Q: What chemical problem does this site pose?

A: The target, a STAS domain-containing protein from Nocardia, presents helices and loops where greasy side chains lie beside an arginine, a few neutral polar groups and exposed backbone. A binder, here a nanobody, has to cover the hydrocarbon without stranding polar atoms that give up their water. Every structure and outcome here is computed, inferred from modelling and not from measurement.

Q: The target sequence is: MSSSRELPEPSNRSSMRPMDSLSVLVQREDMRSTAICMGEIDCATADQLYSAVIGALIDHTTETVEIDLTGVTFFGAAGLRVLSRLHDTAQRHSKTVTVDRISPAVRRVLAITGLEQLRHTPVRDGRL

The starting nanobody is: EVQLVESGGGLVQAGGSLRLSCVASGITFGDDILAWYRQPPGNERDWVATIVGRLPIYADSVKGRFTVSRDNAKNTLYLQMNSLEPEDTATYYCWDYDNQIWGQGTLVTVSS

In silico complex, binder last:
């Protein structure tokens, strides 16, 4: 239990509600924010990730949001869709989203789907 | 009951074009992450392209020649293949990542 840091408590998986399985902490530093994610990203928690990053991204002073996925223990198709939506939104606002730091679970999913480009805001190279 | 069915394969001369289709039954693609893979004769399956939402991503070997798209009203994934080369000869498979389902494949043979 992380009672002093606003982190979600470890939970019994047999009775856990999906939203209790992901925490997102946003830290701002000038024109960049970091969204630190811990837990599971699936269809039940993906909207929580999206909302947190969008909240940071639309701040008028923010130019870059980094998403730190090193604490992510599960990453499903819903997570890939959220990353795609976030890059779309960032591009429309002339801002950047990056995912430089990932767990092995996230790395495997990006590799088997061919979607490693979702780790960085797409550059104009014919892929978009 | 749940199936992905590829079609549109066949024999084509180098430099030619083919359009592959993958139709789902028993499920609705919706916003599923969909991909094309291919298996050249005697080799393992290779990734060709993936589409997530509206974002297509391609293997380096097919960039600029192949286009992946989806039509959710028809529950269909497409692969437009242009400027085909003999090295593109393979059985092409549709893959629905969300449901972990593969199609049965459609053979593409590119003659020189």
């Amino acid at each position: 239990m992380s009672s002093s840091r606003e982190l979600p408590e470890p939970s019994n998986r047999s009775s856990m509600r999906p939203m209790d399985s992901l925490s997102v902490l946003v830290q701002r530093e000038d024109m960049r924010s970091t969204a630190i994610c811990m837990g599971e990203i699936d269809c039940a928690t993906a909207d929580q990730l999206y909302s947190a990053v969008i909240g940071a991204l639309i701040d008028h002073t923010t130019e870059t949001v980094e998403i730190d996925l090193t604490g992510v223990t599960f990453f499903g198709a819903a997570g890939l869709r959220v990353l795609s939506r976030l890059h779309d939104t960032a591009q429309r606002h002339s801002k950047t989203v990056t995912v430089d730091r990932i767990s092995p679970a996230v790395r495997r999913v990006l590799a088997i789907t061919g979607l490693e480009q979702l780790r960085h805001t797409p550059v104009r190279d014919g892929r978009l | 009951e749940v199936q992905l069915v590829e079609s549109g394969g066949g024999l084509v001369q180098a430099g030619g074009s083919l359009r592959l289709s993958c139709v789902a039954s028993g499920i609705t693609f919706g916003d599923d992450i969909l991909a094309w893979y291919r298996q050249p004769p005697g080799n393992e399956r290779d990734w060709v392209a993936t589409i997530v939402g509206r974002l297509p991503i391609y293997a380096d070997s097919v960039k600029g020649r192949f286009t992946v798209s989806r039509d959710n009203a028809k529950n269909t994934l497409y692969l437009q293949m242009n400027s085909l080369e003999p090295e593109d000869t393979a059985t092409y498979y549709c893959w629905d990542y969300d449901n972990q389902i593969w199609g049965q494949g459609t053979l593409v043979t590119v003659s020189s």

How are they numbered?

A: Sequentially along each chain, with no antibody numbering scheme. Every edit is to the nanobody and is judged against the current lead, initially the starting design.

Q: Would I33V be expected to raise or lower binding to the target?

A: Raise it, most likely, so it joins the current lead. In CDR1, Ile33 lies against the target's Ala77, Leu80 and Arg81, whereas valine keeps only Leu80. The nanobody's Val52 gains a backbone hydrogen bond to target Ser84, while its Asp31 loses one to Arg81. Trimming one carbon may let the neighbouring loops settle more comfortably.

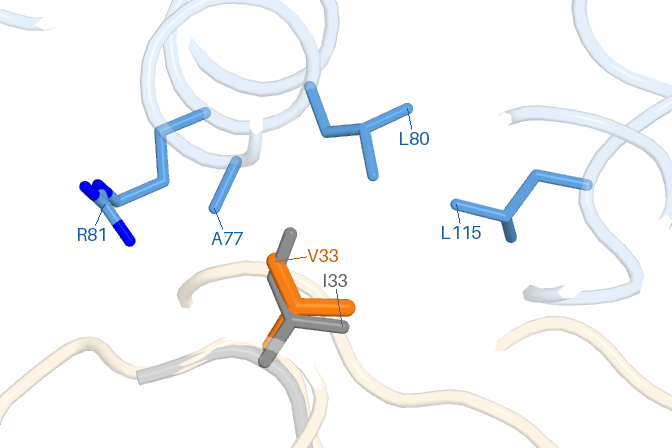
I33V near Ala77, Leu80 and Arg81, with the old side chain gray, the new one orange and target residues blue. The close-ups each come from a single predicted structure, whose polar contacts are dashed; the text counts only contacts that most of the models share.

Q: In what direction, if any, would Y97L move predicted binding?

A: Downward. Tyr97, in CDR3, spreads across the target's Ala77, Leu80, Val109, Ile112 and Thr113. Leucine reaches only Ala77. It is hydrophobic, but apparently too short to cover this broad patch.

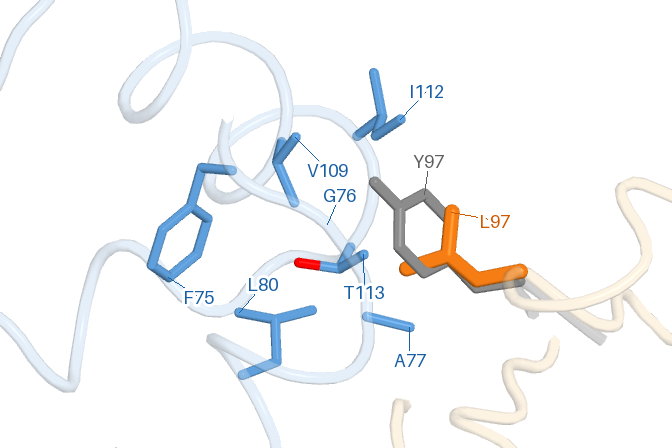
Y97L with target Ala77, Leu80, Val109, Ile112 and Thr113.

Q: Is the target expected to be bound less tightly after Y97E?

A: Yes, far less tightly, and no reliable complex emerges. Glutamate would replace the ring with a charge on the target's largely nonpolar patch around Leu80 and Val109, probably shedding water for little return.

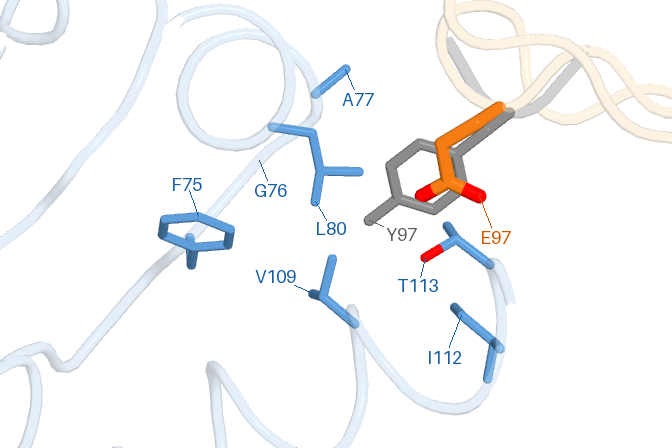
Y97E laid onto the earlier pose, near target Leu80, Val109 and Ile112.

Q: Verdict on Y97F?

A: Detrimental, by prediction. Phenylalanine retains most of tyrosine's contacts and picks up the target's Gly76, but lets go of Ile112. Tyrosine shows no hydrogen bond here, so its hydroxyl may matter through reach or by positioning the ring. Tyr97 stays.

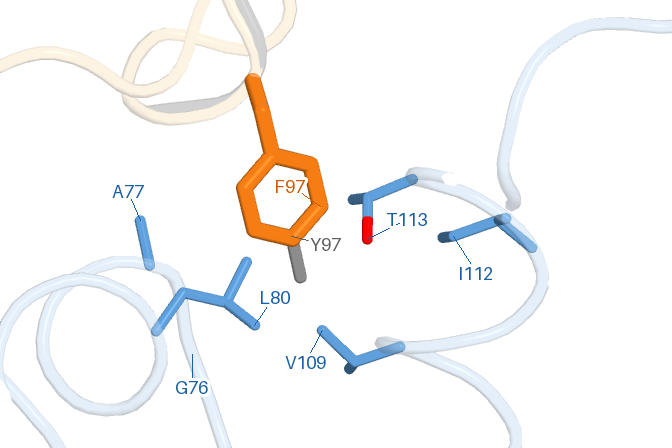
Y97F, with the old binder laid onto the new pose, near target Gly76, Leu80 and Ile112.

Q: Is D31V likely to hurt the interaction?

A: Yes, it likely hurts badly. Asp31, in CDR1, rests against the target's Arg81 and forms a salt bridge with it. Valine cannot pair with that positive charge, which may be why the nanobody no longer docks convincingly.

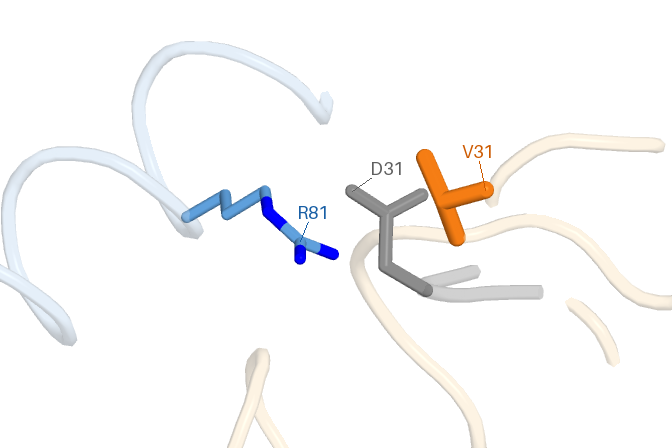
D31V beside target Arg81.

Q: Can I make D31F without expecting to lose binding?

A: No, predicted binding drops sharply, and the nanobody's placement becomes uncertain. An aromatic ring can stack against an arginine in principle, but here that does not seem to replace the salt bridge to the target's Arg81.

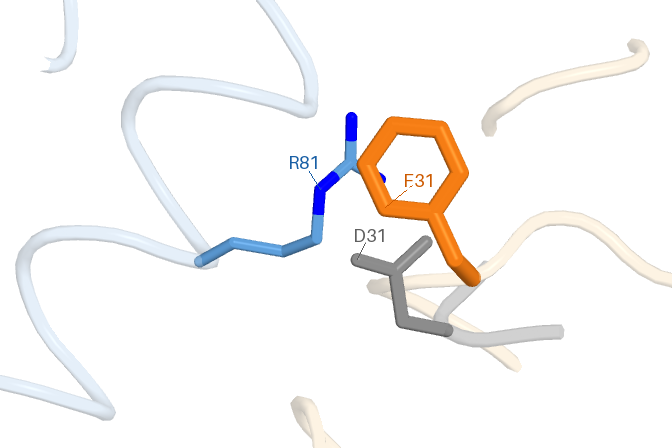
D31F laid onto the earlier pose, beside target Arg81.

Q: Should D98I raise or lower predicted binding?

A: Lower it considerably, with no dependable pose left. Asp98, in CDR3, makes its own salt bridge to the target's Arg81, so acids from separate loops share that arginine. Isoleucine removes one, and Asp31 alone appears insufficient.

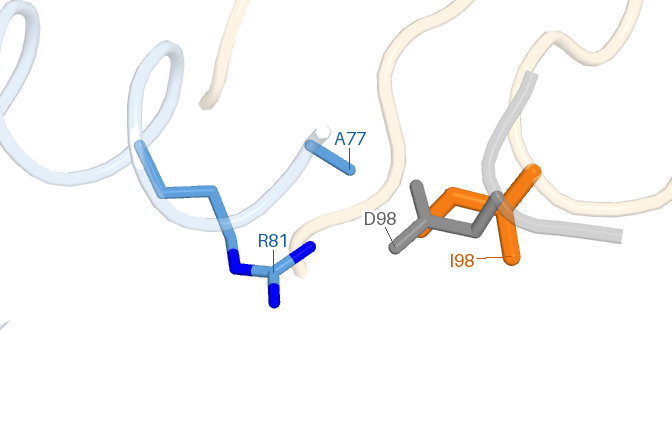
D98I near target Ala77 and Arg81.

Q: Which way would D31Y move modelled binding?

A: Steeply downward, without a well-defined complex. Tyrosine offers the target's Arg81 a ring and a hydroxyl, but no charge. Valine, phenylalanine and tyrosine all lack aspartate's small acidic side chain, so that is probably what this position needs.

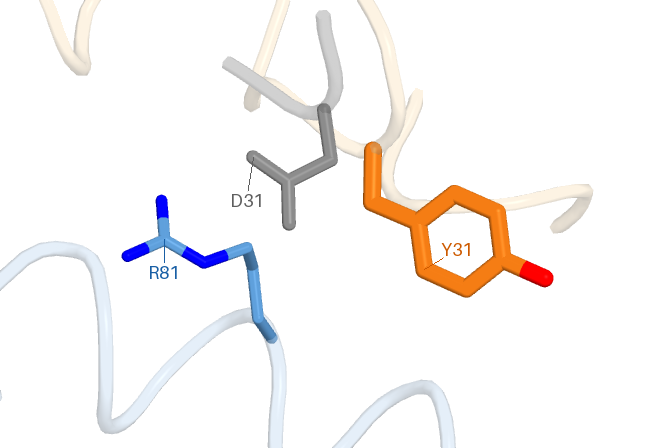
D31Y beside target Arg81.

Q: Is a looser hold on the target predicted after W95Y?

A: Yes, much looser. Trp95, at the start of CDR3, leans on the target's Ile112 and Thr113. With tyrosine, no trustworthy arrangement appears. The larger indole may both fill this space and brace the loop in a way a single ring cannot.

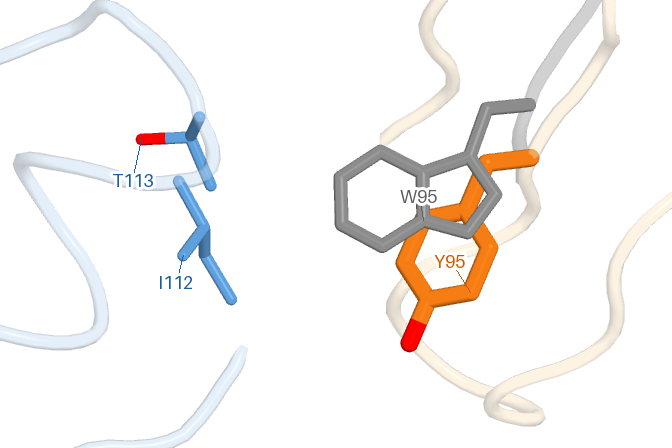
W95Y near target Ile112 and Thr113.

Q: What is the predicted verdict on D32P?

A: Detrimental. This CDR1 position only grazes the target's Arg81, whether aspartate or proline. The change shows next door, where the nanobody's Asp31 regains a backbone hydrogen bond to Arg81 but loses its salt bridge and packing. Proline's constrained backbone plausibly turns that acid out of position.

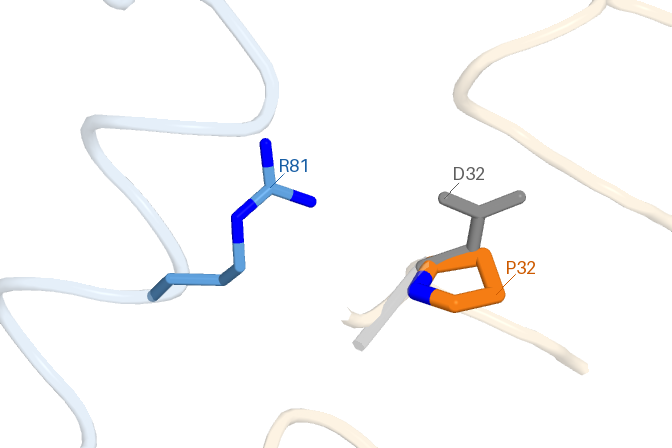
D32P near target Arg81.

Q: Would D32Y be likely to harm the interaction?

A: No, it probably stays about the same, and the current lead keeps Asp32. Tyrosine, like aspartate, merely brushes the target's Arg81. This acid seems dispensable, which suggests that proline's problem is its backbone shape.

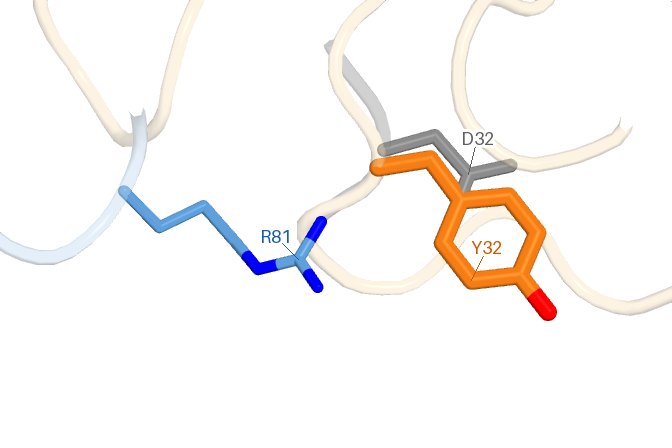
D32Y near target Arg81.

Q: Could I use T50Y and expect to keep binding?

A: No, binding likely falls a long way. Thr50, in CDR2, hydrogen-bonds to the backbone of the target's Thr113 and nestles against Leu115. The variant has no credible docked position. Tyrosine's hydroxyl sits much farther out, and its ring probably crowds the space.

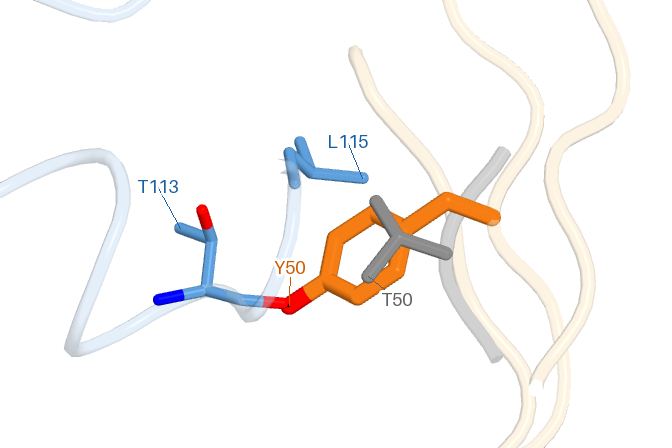
T50Y near target Thr113 and Leu115.

Q: Would I57S be expected to strengthen or weaken binding?

A: Strengthen it, most likely, and the current lead takes it on. Ile57, in CDR2, touches the target's Leu115. Serine trades that for hydrogen bonds to the Gly114 backbone and to Gln117. The nanobody's Leu55 also comes to rest on Gln117, and the Pro56 backbone hydrogen-bonds to it. A small polar residue seems to let this stretch draw closer.

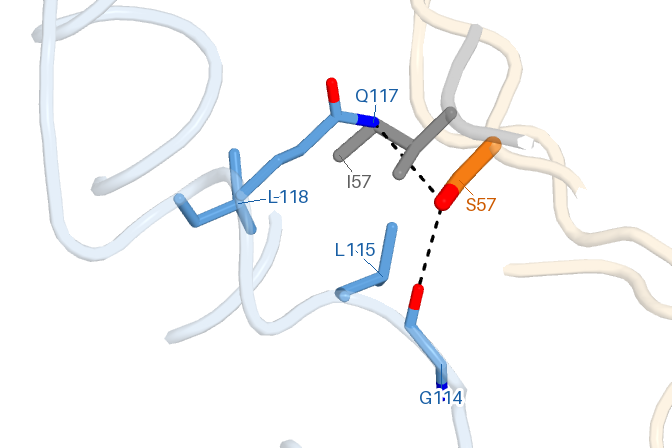
I57S near target Gly114, Leu115 and Gln117.

Q: Where does L55V send predicted binding?

A: Far downward. Leu55, in CDR2, lies against the target's Gln117 and Leu118, whereas valine only skims Ser84 and Gln117. The nanobody's Ser57 also loses its hydrogen bond to Gln117. Leucine's extra reach probably helps seat this loop.

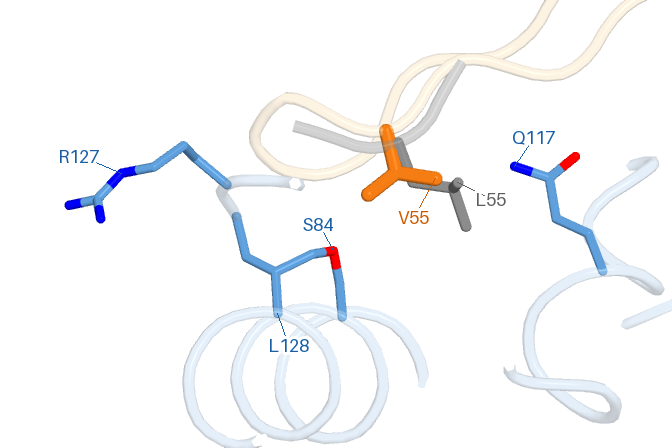
L55V, with the old binder laid onto the new pose, near target Ser84 and Gln117.

Q: Would the target be held less tightly in the model after T50A?

A: Yes, far less, and no clear binding mode remains. Alanine cannot crowd anything, but it lacks the hydroxyl that bonds to the target's Thr113 backbone and offers less to Leu115. Taken with tyrosine, this suggests position 50 needs a hydroxyl at just threonine's distance.

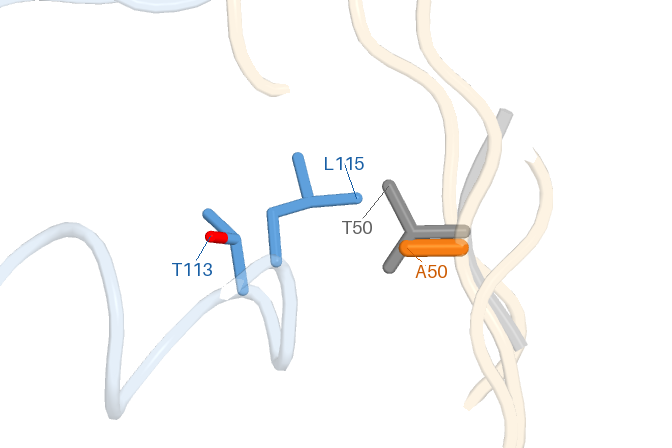
T50A near target Thr113 and Leu115.

Q: And the verdict on D98I, now that the current lead carries Ser57?

A: Strongly detrimental in the prediction, again with no reliable docking. Asp98 now touches the target's Ala77 as well as pairing with Arg81. Isoleucine might suit the alanine, but neither that nor the new CDR2 contacts appear to compensate for the lost charge.

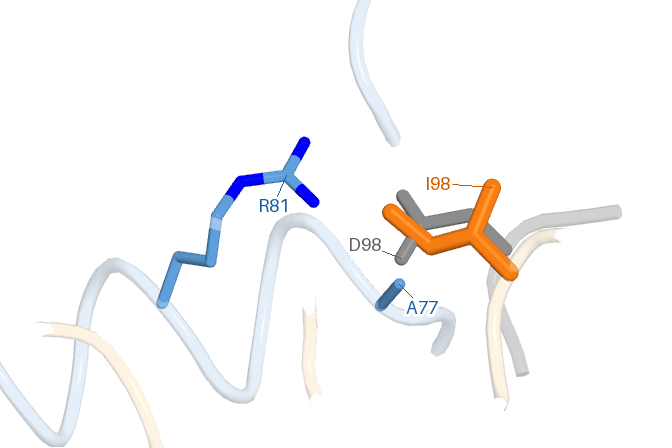
D98I beside target Ala77 and Arg81.

Q: Is P56T likely to damage the interaction?

A: No, it is predicted to help, and it enters the current lead. Both residues hydrogen-bond through their backbone to the target's Gln117, so the contacts do not explain the gain. Removing proline's ring may let CDR2 relax, but that is conjecture.

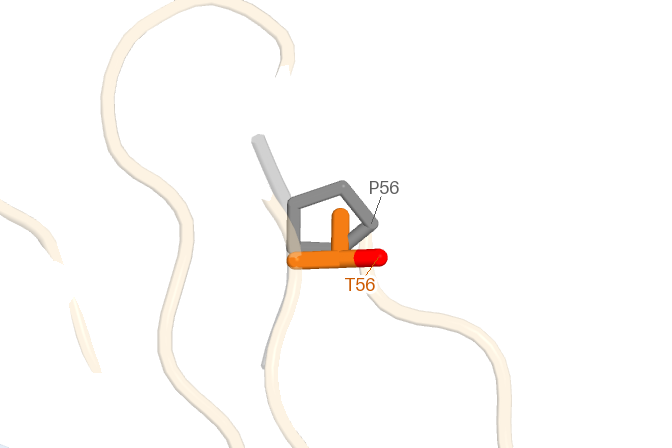
P56T in close-up, with no target residue near enough to be drawn.

Q: Can I introduce V52L without a predicted loss of binding?

A: Yes, binding should improve, so the current lead adopts it. Val52, in CDR2, contacts the target's Arg81, Ser84 and Leu115, and leucine extends this to Leu80. Its backbone hydrogen bond to Ser84 disappears, as does the bond from the nanobody's Ser57 to Gln117. Fuller packing between the target's leucines seems to outweigh those losses.

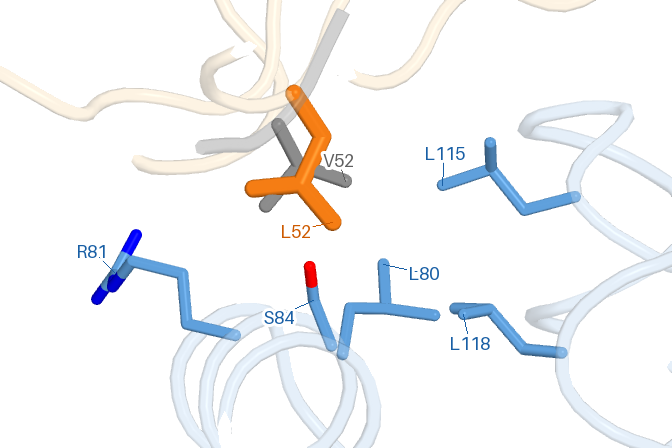
V52L among target Leu80, Arg81, Ser84 and Leu115.

Q: Would R54E be expected to raise or lower binding?

A: Neither; it would likely leave binding about unchanged, so Arg54 stays. Neither arginine nor glutamate makes lasting contact with the target from this CDR2 position, which probably explains why even reversing the charge matters so little.

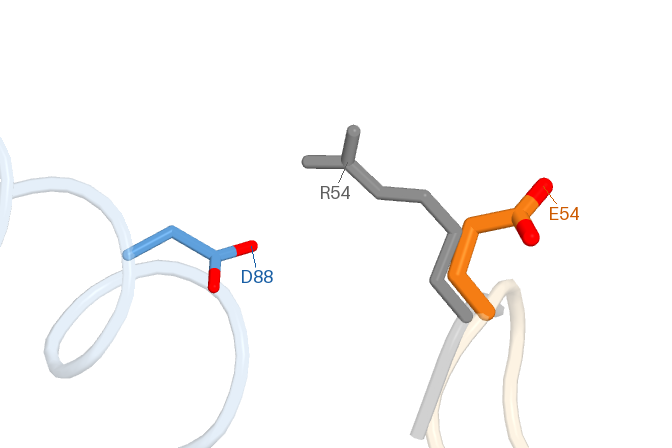
R54E with target Asp88.

Q: Which design comes out best overall?

A: The one carrying I33V, V52L, P56T and I57S. It is predicted to bind far better than the start, with a confidently modelled interface, though whether it really binds is unknown.

Its sequence is: EVQLVESGGGLVQAGGSLRLSCVASGITFGDDVLAWYRQPPGNERDWVATILGRLTSYADSVKGRFTVSRDNAKNTLYLQMNSLEPEDTATYYCWDYDNQIWGQGTLVTVSS

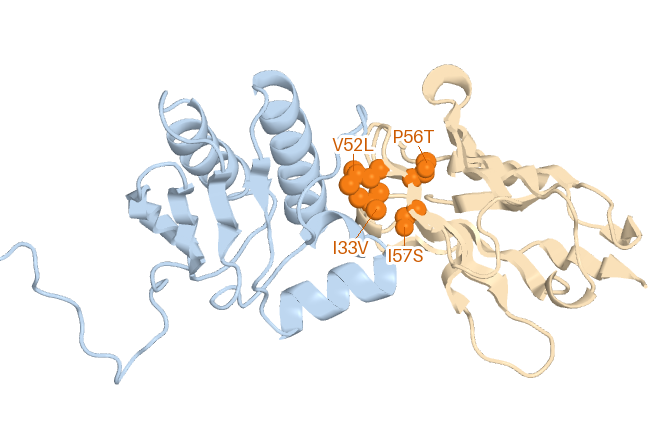
The whole final complex, with the target pale blue, the binder pale orange and side chains that differ from the start as orange spheres.

Q: What does this target want from a binder?

A: The predictions favor acids at nanobody positions 31 and 98, both paired with the target's Arg81. They favor large aromatics in CDR3, with Tyr97 across the patch around target Leu80 and Val109, and Trp95 on Ile112. Aliphatic residues do best at particular sizes: a compact valine at 33, and the longer leucine at 52 and 55 to reach the target's Leu80 and Leu118 respectively.

Along the target's backbone, they favor small hydroxyl side chains, with Thr50 bonding to Thr113 and Ser57 to Gly114. Threonine is preferred to proline at 56. The framework's Tyr37 and Trp47 also bond to that backbone, at Ile112 and Thr113, though neither is tested by an edit.

The changes to avoid, on these predictions, are uncharged replacements for Asp31 or Asp98, a smaller side chain at 55, 95 or 97, a charge at 97, a much larger or hydroxyl-free residue at 50, and proline at 32. Positions 32 and 54 otherwise look tolerant, as far as they are explored.